Replacements in an antibody Fv against a PqqD family protein

The target is a PqqD family protein from Ignavibacteria bacterium: MKLQKNLALSESGFAFHSSTGDTFLLNDTGNFILHLIQSGNNEAEILNSVIEEFDVEKNIAEKDLIDFISRIKNFNLIEAE

The starting Fv, numbered sequentially along each chain: VH: EVQLVESGGGLVQPGGSLRLSCAASGFTFFLHRMSWVRQAPGKGPEWVANIKAMNGTIHYVDSVKGRFTISRDNAKNSLYLQMNSLRAEDTAVYYCARNEHPSNYFAYWGQGTLVTVSS VL: DIQMTQSPSSLSASVGDRVTVTCRASEFISDYLNWYQQKPGKAPKVLIYAADKLQSGVPSRFSGSGSGTDFTLTISSLQPEDFATYYCQQYYSYPWTFGQGTKLEIK

All structures and binding effects described here are computed predictions, and experiments might tell a different story.

The first variant combines heavy F30→T and L31→N in CDR-H1 with A53→H and M54→K in CDR-H2, and it is predicted to diminish binding. In the starting design, heavy F30 lies against target E11 and H35, heavy L31 against target F32 and H35, and heavy M54 against target D28, F32, E53 and F54. The backbones of heavy A53 and M54 hydrogen-bond to target E53. The variant cannot be placed reliably. Trading hydrophobic side chains for polar ones plausibly spoils the packing, but no single replacement can be blamed.

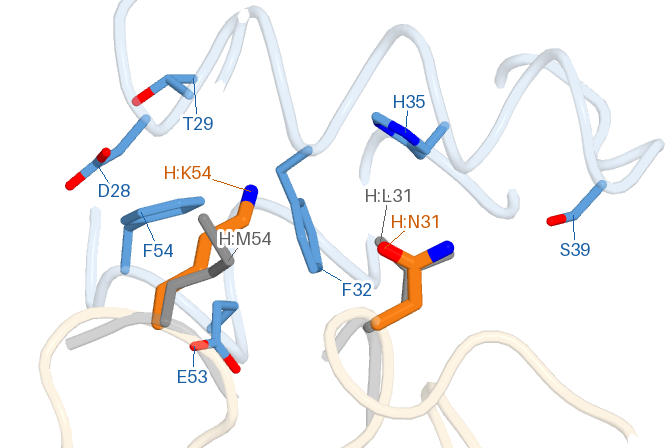
Heavy M54→K and L31→N laid onto the earlier pose near target F32, H35 and F54, with old side chains gray, new ones orange and target residues blue. Throughout, dashed lines are the polar contacts of just the one model drawn; a bond that most other predictions lack is treated as absent in the text.

With heavy L31→E, R33→D, A53→G and P102→G, spread over all three heavy loops, predicted affinity is lower. Heavy R33 starts with a salt bridge to target E52, and heavy P102 rests on target N48. No dependable pose emerges, though the new carboxylates would seem poorly suited to a surface carrying target F32, E52 and E53.

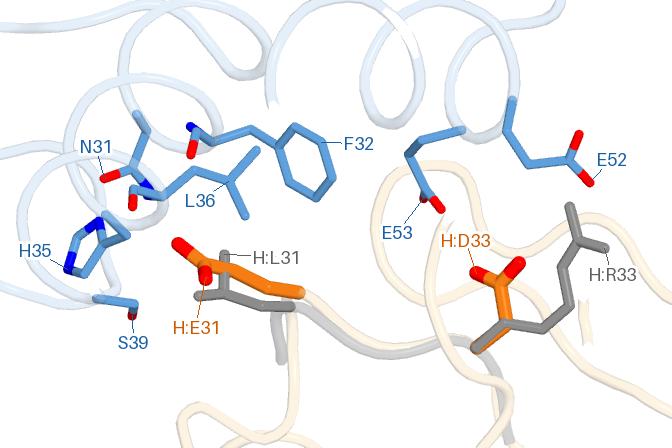
Heavy L31→E and R33→D laid onto the earlier pose, with target F32, H35, E52 and E53.

Heavy H101→Y, in CDR-H3, leaves predicted binding about the same. The histidine packs against target S49; the tyrosine keeps that contact, reaches target E52 and hydrogen-bonds to target E53. Meanwhile heavy R33 loses its packing and salt bridge with target E52, and heavy K52 its hydrogen bond to that residue's backbone. Gains and losses may cancel, and the starting design remains the current lead.

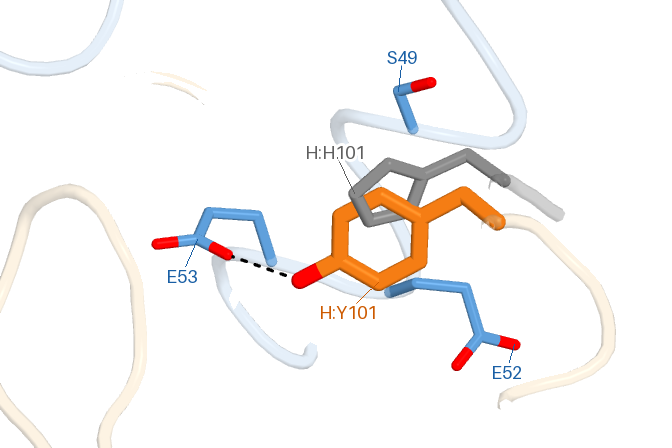
Heavy H101→Y with target S49, E52 and E53.

The calculation is essentially indifferent to heavy T28→N in CDR-H1. The threonine only grazes target S39 and the asparagine only grazes target H35, so both probably sit too near the rim to matter. The replacement is not kept.

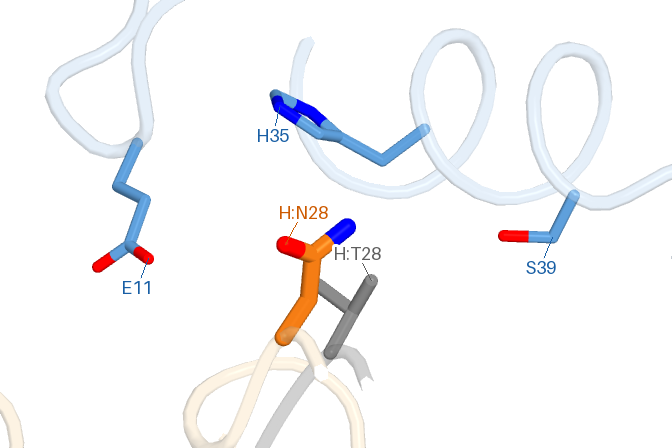
Heavy T28→N with target E11, H35 and S39.

A variant carrying heavy T28→K, F30→Y, A53→Y and P102→N is disfavored by the calculation. Its placement is uncertain, so the new contacts cannot be read. Heavy A53 sits close enough to bond to target E53 through its backbone, and a tyrosine might crowd that approach. Disturbed packing at heavy 30 or 102 could also contribute.

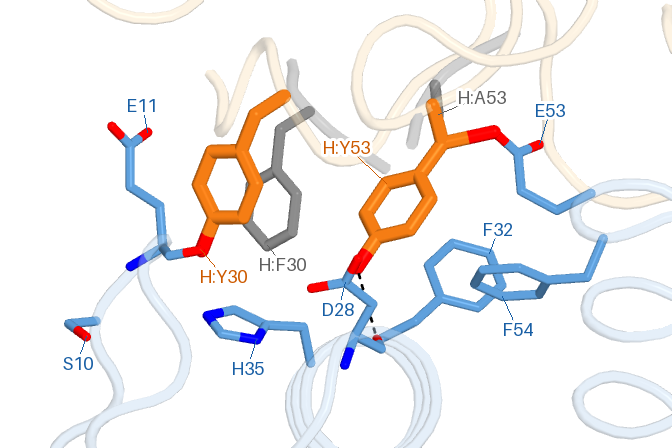
Heavy A53→Y and F30→Y with target E11, F32, H35 and E53.

Heavy F30→T, R33→H, M54→Y and N55→K together lower the predicted affinity. The original residues supply packing around target F32 and H35, the salt bridge to target E52, and a hydrogen bond from heavy N55 to the backbone of target E53. With no trustworthy structure for the variant, it is unclear which replacement costs most.

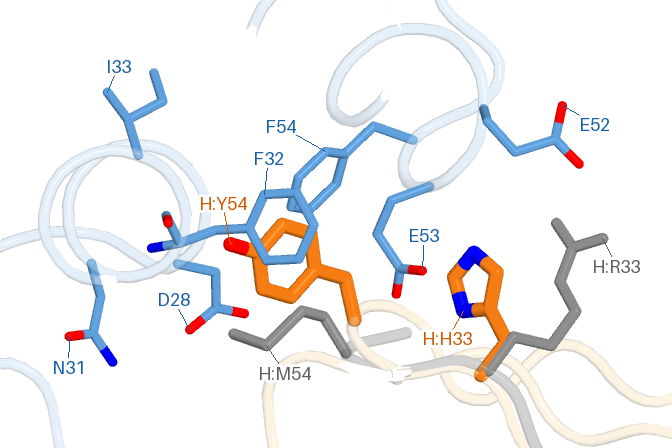
Heavy M54→Y and R33→H laid onto the earlier pose, with target F32, E52, E53 and F54.

On its own, heavy R33→E in CDR-H1 makes little difference to predicted binding. The salt bridge to target E52 disappears and the glutamate finds no lasting partner. Heavy H101 now leans on target E52, while heavy M54 exchanges target D28 for N31. Since even a charge reversal is tolerated, this salt bridge appears to contribute little here. The current lead retains its arginine.

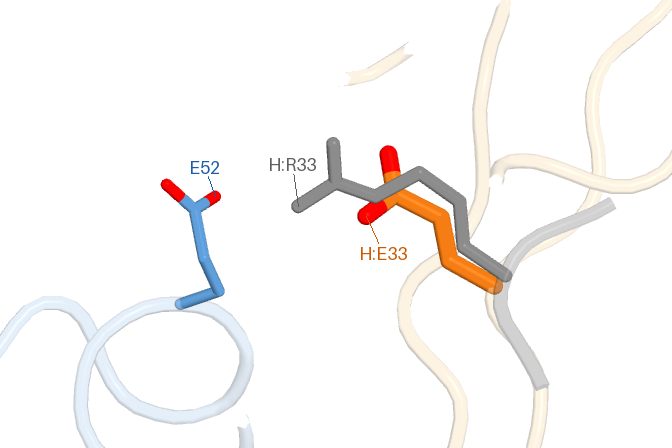
Heavy R33→E with target E52.

Next come heavy L31→I, A53→I, N55→S and N104→K, a set the calculation disfavors. In the current lead, heavy N104 in CDR-H3 hydrogen-bonds to target E52, while heavy A53 and N55 engage neighboring target E53. The variant has no well-defined pose. Losing the asparagines' bonds or crowding heavy 53 with a branched side chain are both possible explanations.

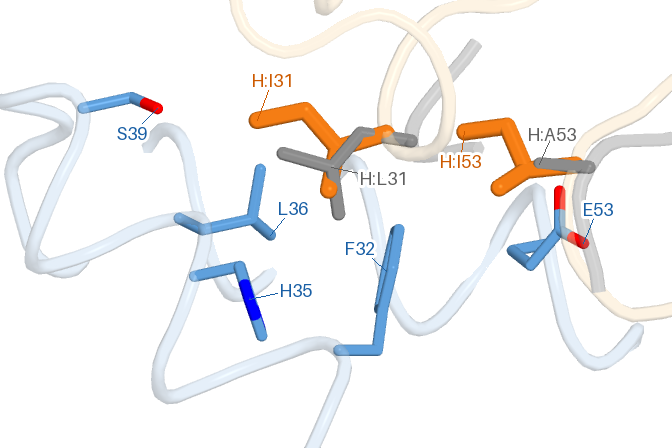
Heavy L31→I and A53→I with target F32, H35, L36 and E53.

Heavy H101→R is predicted to boost binding. The arginine preserves the histidine's contact with target S49 and adds salt bridges to target E52 and E53, although heavy R33 stops packing against target E52. A long, positively charged side chain seems to suit this acidic stretch of helix, whereas tyrosine reaches the same residues with no net benefit. This variant becomes the current lead.

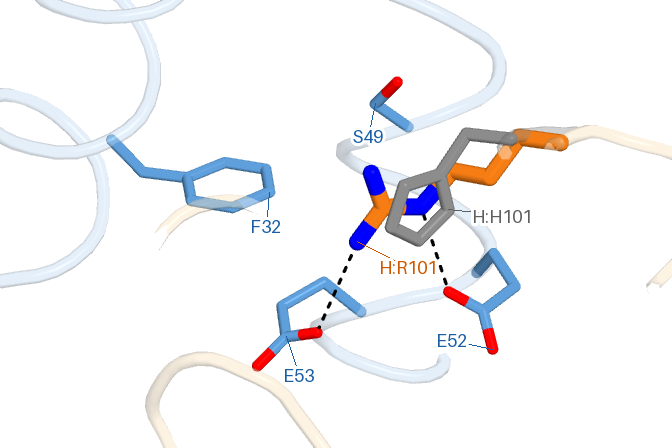
Heavy H101→R with target F32, S49, E52 and E53.

Predicted affinity holds roughly steady with heavy F30→L. Leucine covers target E11 and H35 as phenylalanine does. Nearby, heavy T28 picks up target H35 and heavy M54 picks up target N31, while heavy K52 loses a hydrogen bond to the backbone of target E53. An aromatic ring looks optional if hydrophobic bulk remains, but the current lead keeps phenylalanine.

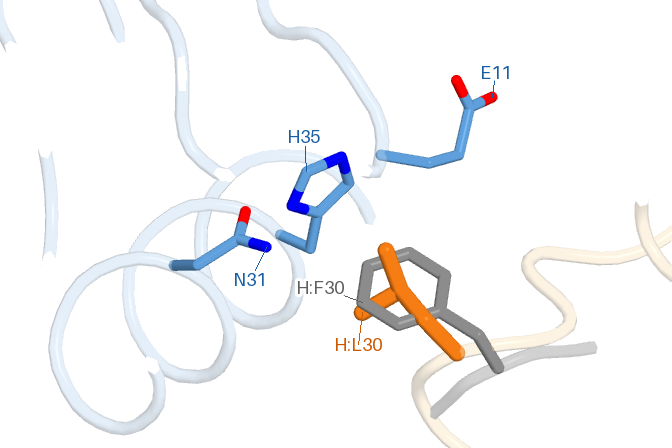
Heavy F30→L with target E11, N31 and H35.

Heavy A53→V, in CDR-H2, is predicted to diminish binding. Valine gains packing against target F32, E53 and F54, but the backbone hydrogen bond to target E53 is gone. Heavy K52 also loses its bond to the backbone of target E53, heavy L31 leaves target L36, and the salt bridge of heavy R33 moves from target E52 to E53. The branched side chain probably wedges the loop out of position, at a cost the added packing does not repay.

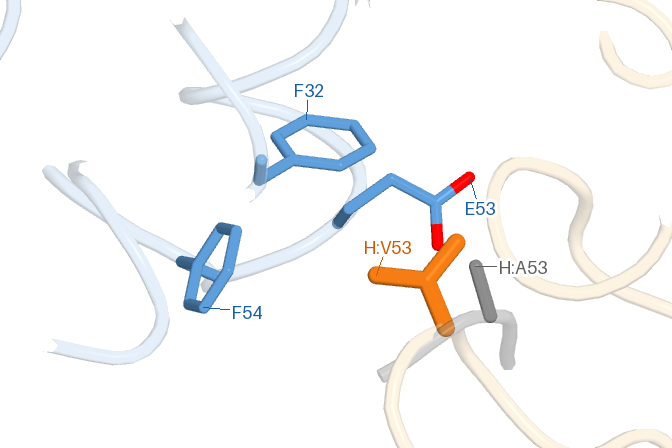
Heavy A53→V with target F32, E53 and F54.

The combination of heavy A53→G, P102→V and S103→T with light Y91→I is strongly favored by the calculation. Heavy G53 preserves the backbone bond to target E53. Where the proline only brushes target N48 in the current lead, heavy V102 packs against it and makes a backbone hydrogen bond to target E52, plausibly using the amide hydrogen that proline lacks. Neither heavy 103 nor light 91, in CDR-L3, touches the target consistently before or after.

The neighbors rearrange too. Heavy F30 gains target F32, and heavy R101 gives up target S49 and its salt bridges to lie against target L36 and hydrogen-bond to target N41. The valine offers the most visible explanation, but no variant isolates it. All four replacements pass into the current lead.

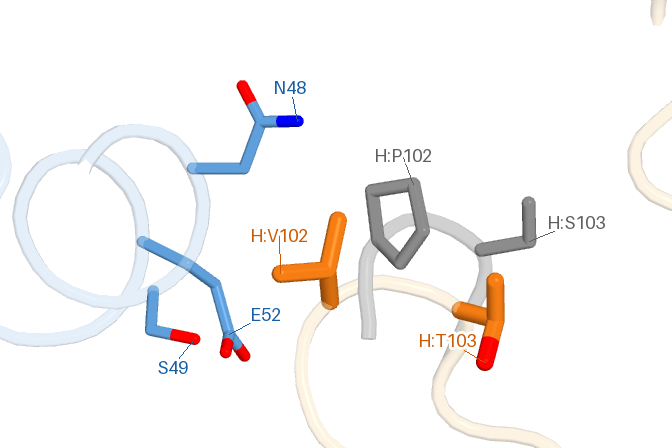
Heavy P102→V and S103→T with target N48, S49 and E52.

With heavy L31→I, R33→Q, N55→D and N104→T, predicted affinity is far lower. Heavy I31 keeps leucine's contacts with target F32, H35 and L36. However, target E52 loses its salt bridge from heavy 33 and its hydrogen bond from heavy 104. Heavy D55 no longer bonds to the backbone of target E53 and brings negative charge close to target E53 and D55. Hydrogen bonds from heavy K52 and R101 drop out as well. The polar replacements look more responsible than the isoleucine, though their effects cannot be separated.

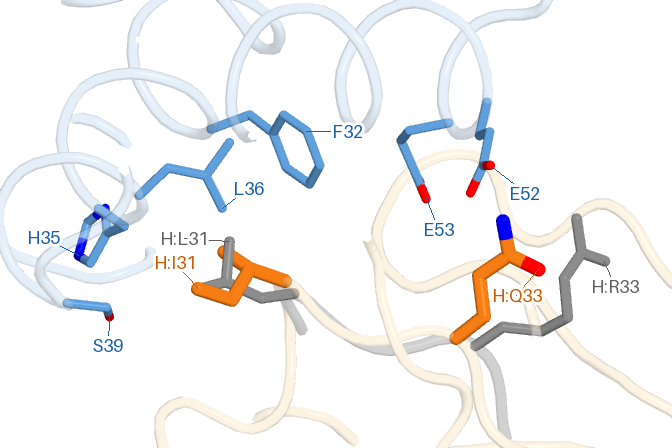
Heavy L31→I and R33→Q with target F32, H35, L36, E52 and E53.

Heavy N55→T, in CDR-H2, gives higher predicted affinity. Threonine retains the asparagine's hydrogen bonding with target E53, adds a bond to its side chain, and packs against target E53 and F54. Heavy M54 also gains contact with target F54. A hydroxyl beside a methyl group seems well matched to a carboxylate beside an aromatic ring, and the replacement joins the current lead.

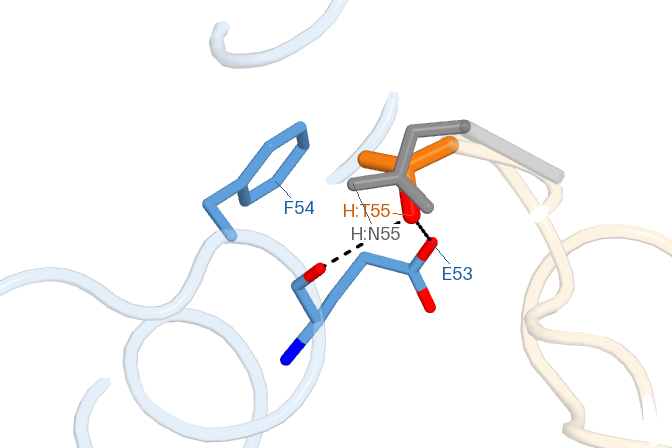
Heavy N55→T with target E53 and F54.

The calculation disfavors heavy M54→N. Asparagine still touches target F32, E53 and F54 and keeps the backbone hydrogen bond, but it no longer reaches target D28. A short polar amide is probably a poorer partner for the target's phenylalanines than the long, flexible methionine.

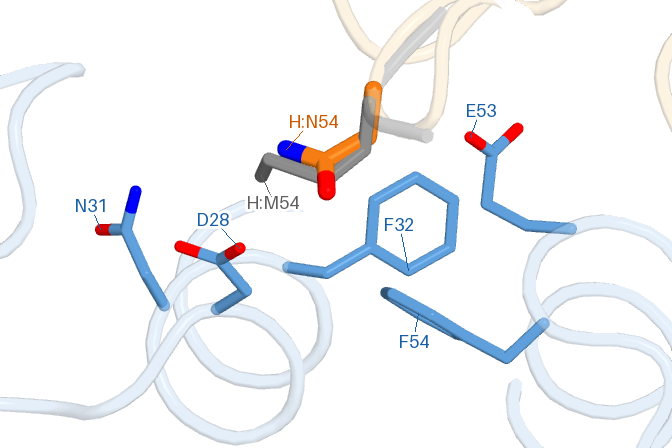
Heavy M54→N with target D28, F32, E53 and F54.

Heavy F30→P is predicted to diminish binding sharply. Phenylalanine spans target E11, F32 and H35, whereas proline touches only target E11. Given that leucine is tolerated in an earlier lead, the likely problem is lost hydrophobic reach, perhaps compounded by proline's constraint on the CDR-H1 backbone.

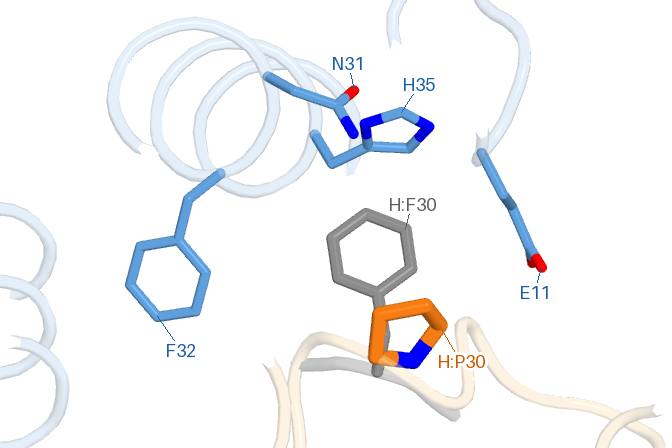
Heavy F30→P with target E11, N31, F32 and H35.

The best design overall carries heavy A53→G, N55→T, H101→R, P102→V and S103→T with light Y91→I. Its predicted affinity is far higher than that of the starting Fv, and its interface is modelled with confidence.

Its sequence is: VH: EVQLVESGGGLVQPGGSLRLSCAASGFTFFLHRMSWVRQAPGKGPEWVANIKGMTGTIHYVDSVKGRFTISRDNAKNSLYLQMNSLRAEDTAVYYCARNERVTNYFAYWGQGTLVTVSS VL: DIQMTQSPSSLSASVGDRVTVTCRASEFISDYLNWYQQKPGKAPKVLIYAADKLQSGVPSRFSGSGSGTDFTLTISSLQPEDFATYYCQQIYSYPWTFGQGTKLEIK

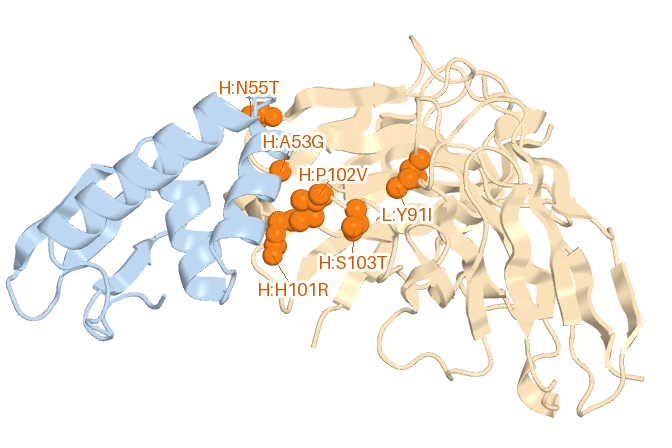
The whole final complex, with the target pale blue, the binder pale orange and side chains that differ from the start as orange spheres.

Against this target, the predictions favor a binder whose heavy loops combine hydrophobic packing with close hydrogen bonding. The patch formed by target F32, H35, L36 and F54 is best met by sizeable nonpolar side chains: phenylalanine or possibly leucine at heavy 30, leucine at heavy 31 and methionine at heavy 54. The acidic stretch of target E52, E53 and D55 is held by heavy K52, T55 and N104 and by the backbone of heavy 53 to 55 and 102. Here the favored choices are glycine or alanine at heavy 53, threonine at heavy 55 and, as part of a combined change, valine at heavy 102. Arginine is preferred at heavy 101, although its partners shift with its surroundings, while the salt bridge from heavy 33 appears dispensable, at least in the starting design.

The calculations argue against proline at heavy 30, branched or bulky residues at heavy 53, and a short polar residue at heavy 54. Less directly, they also warn against negative charge at heavy 55 and against giving up the hydrogen bond from heavy 104.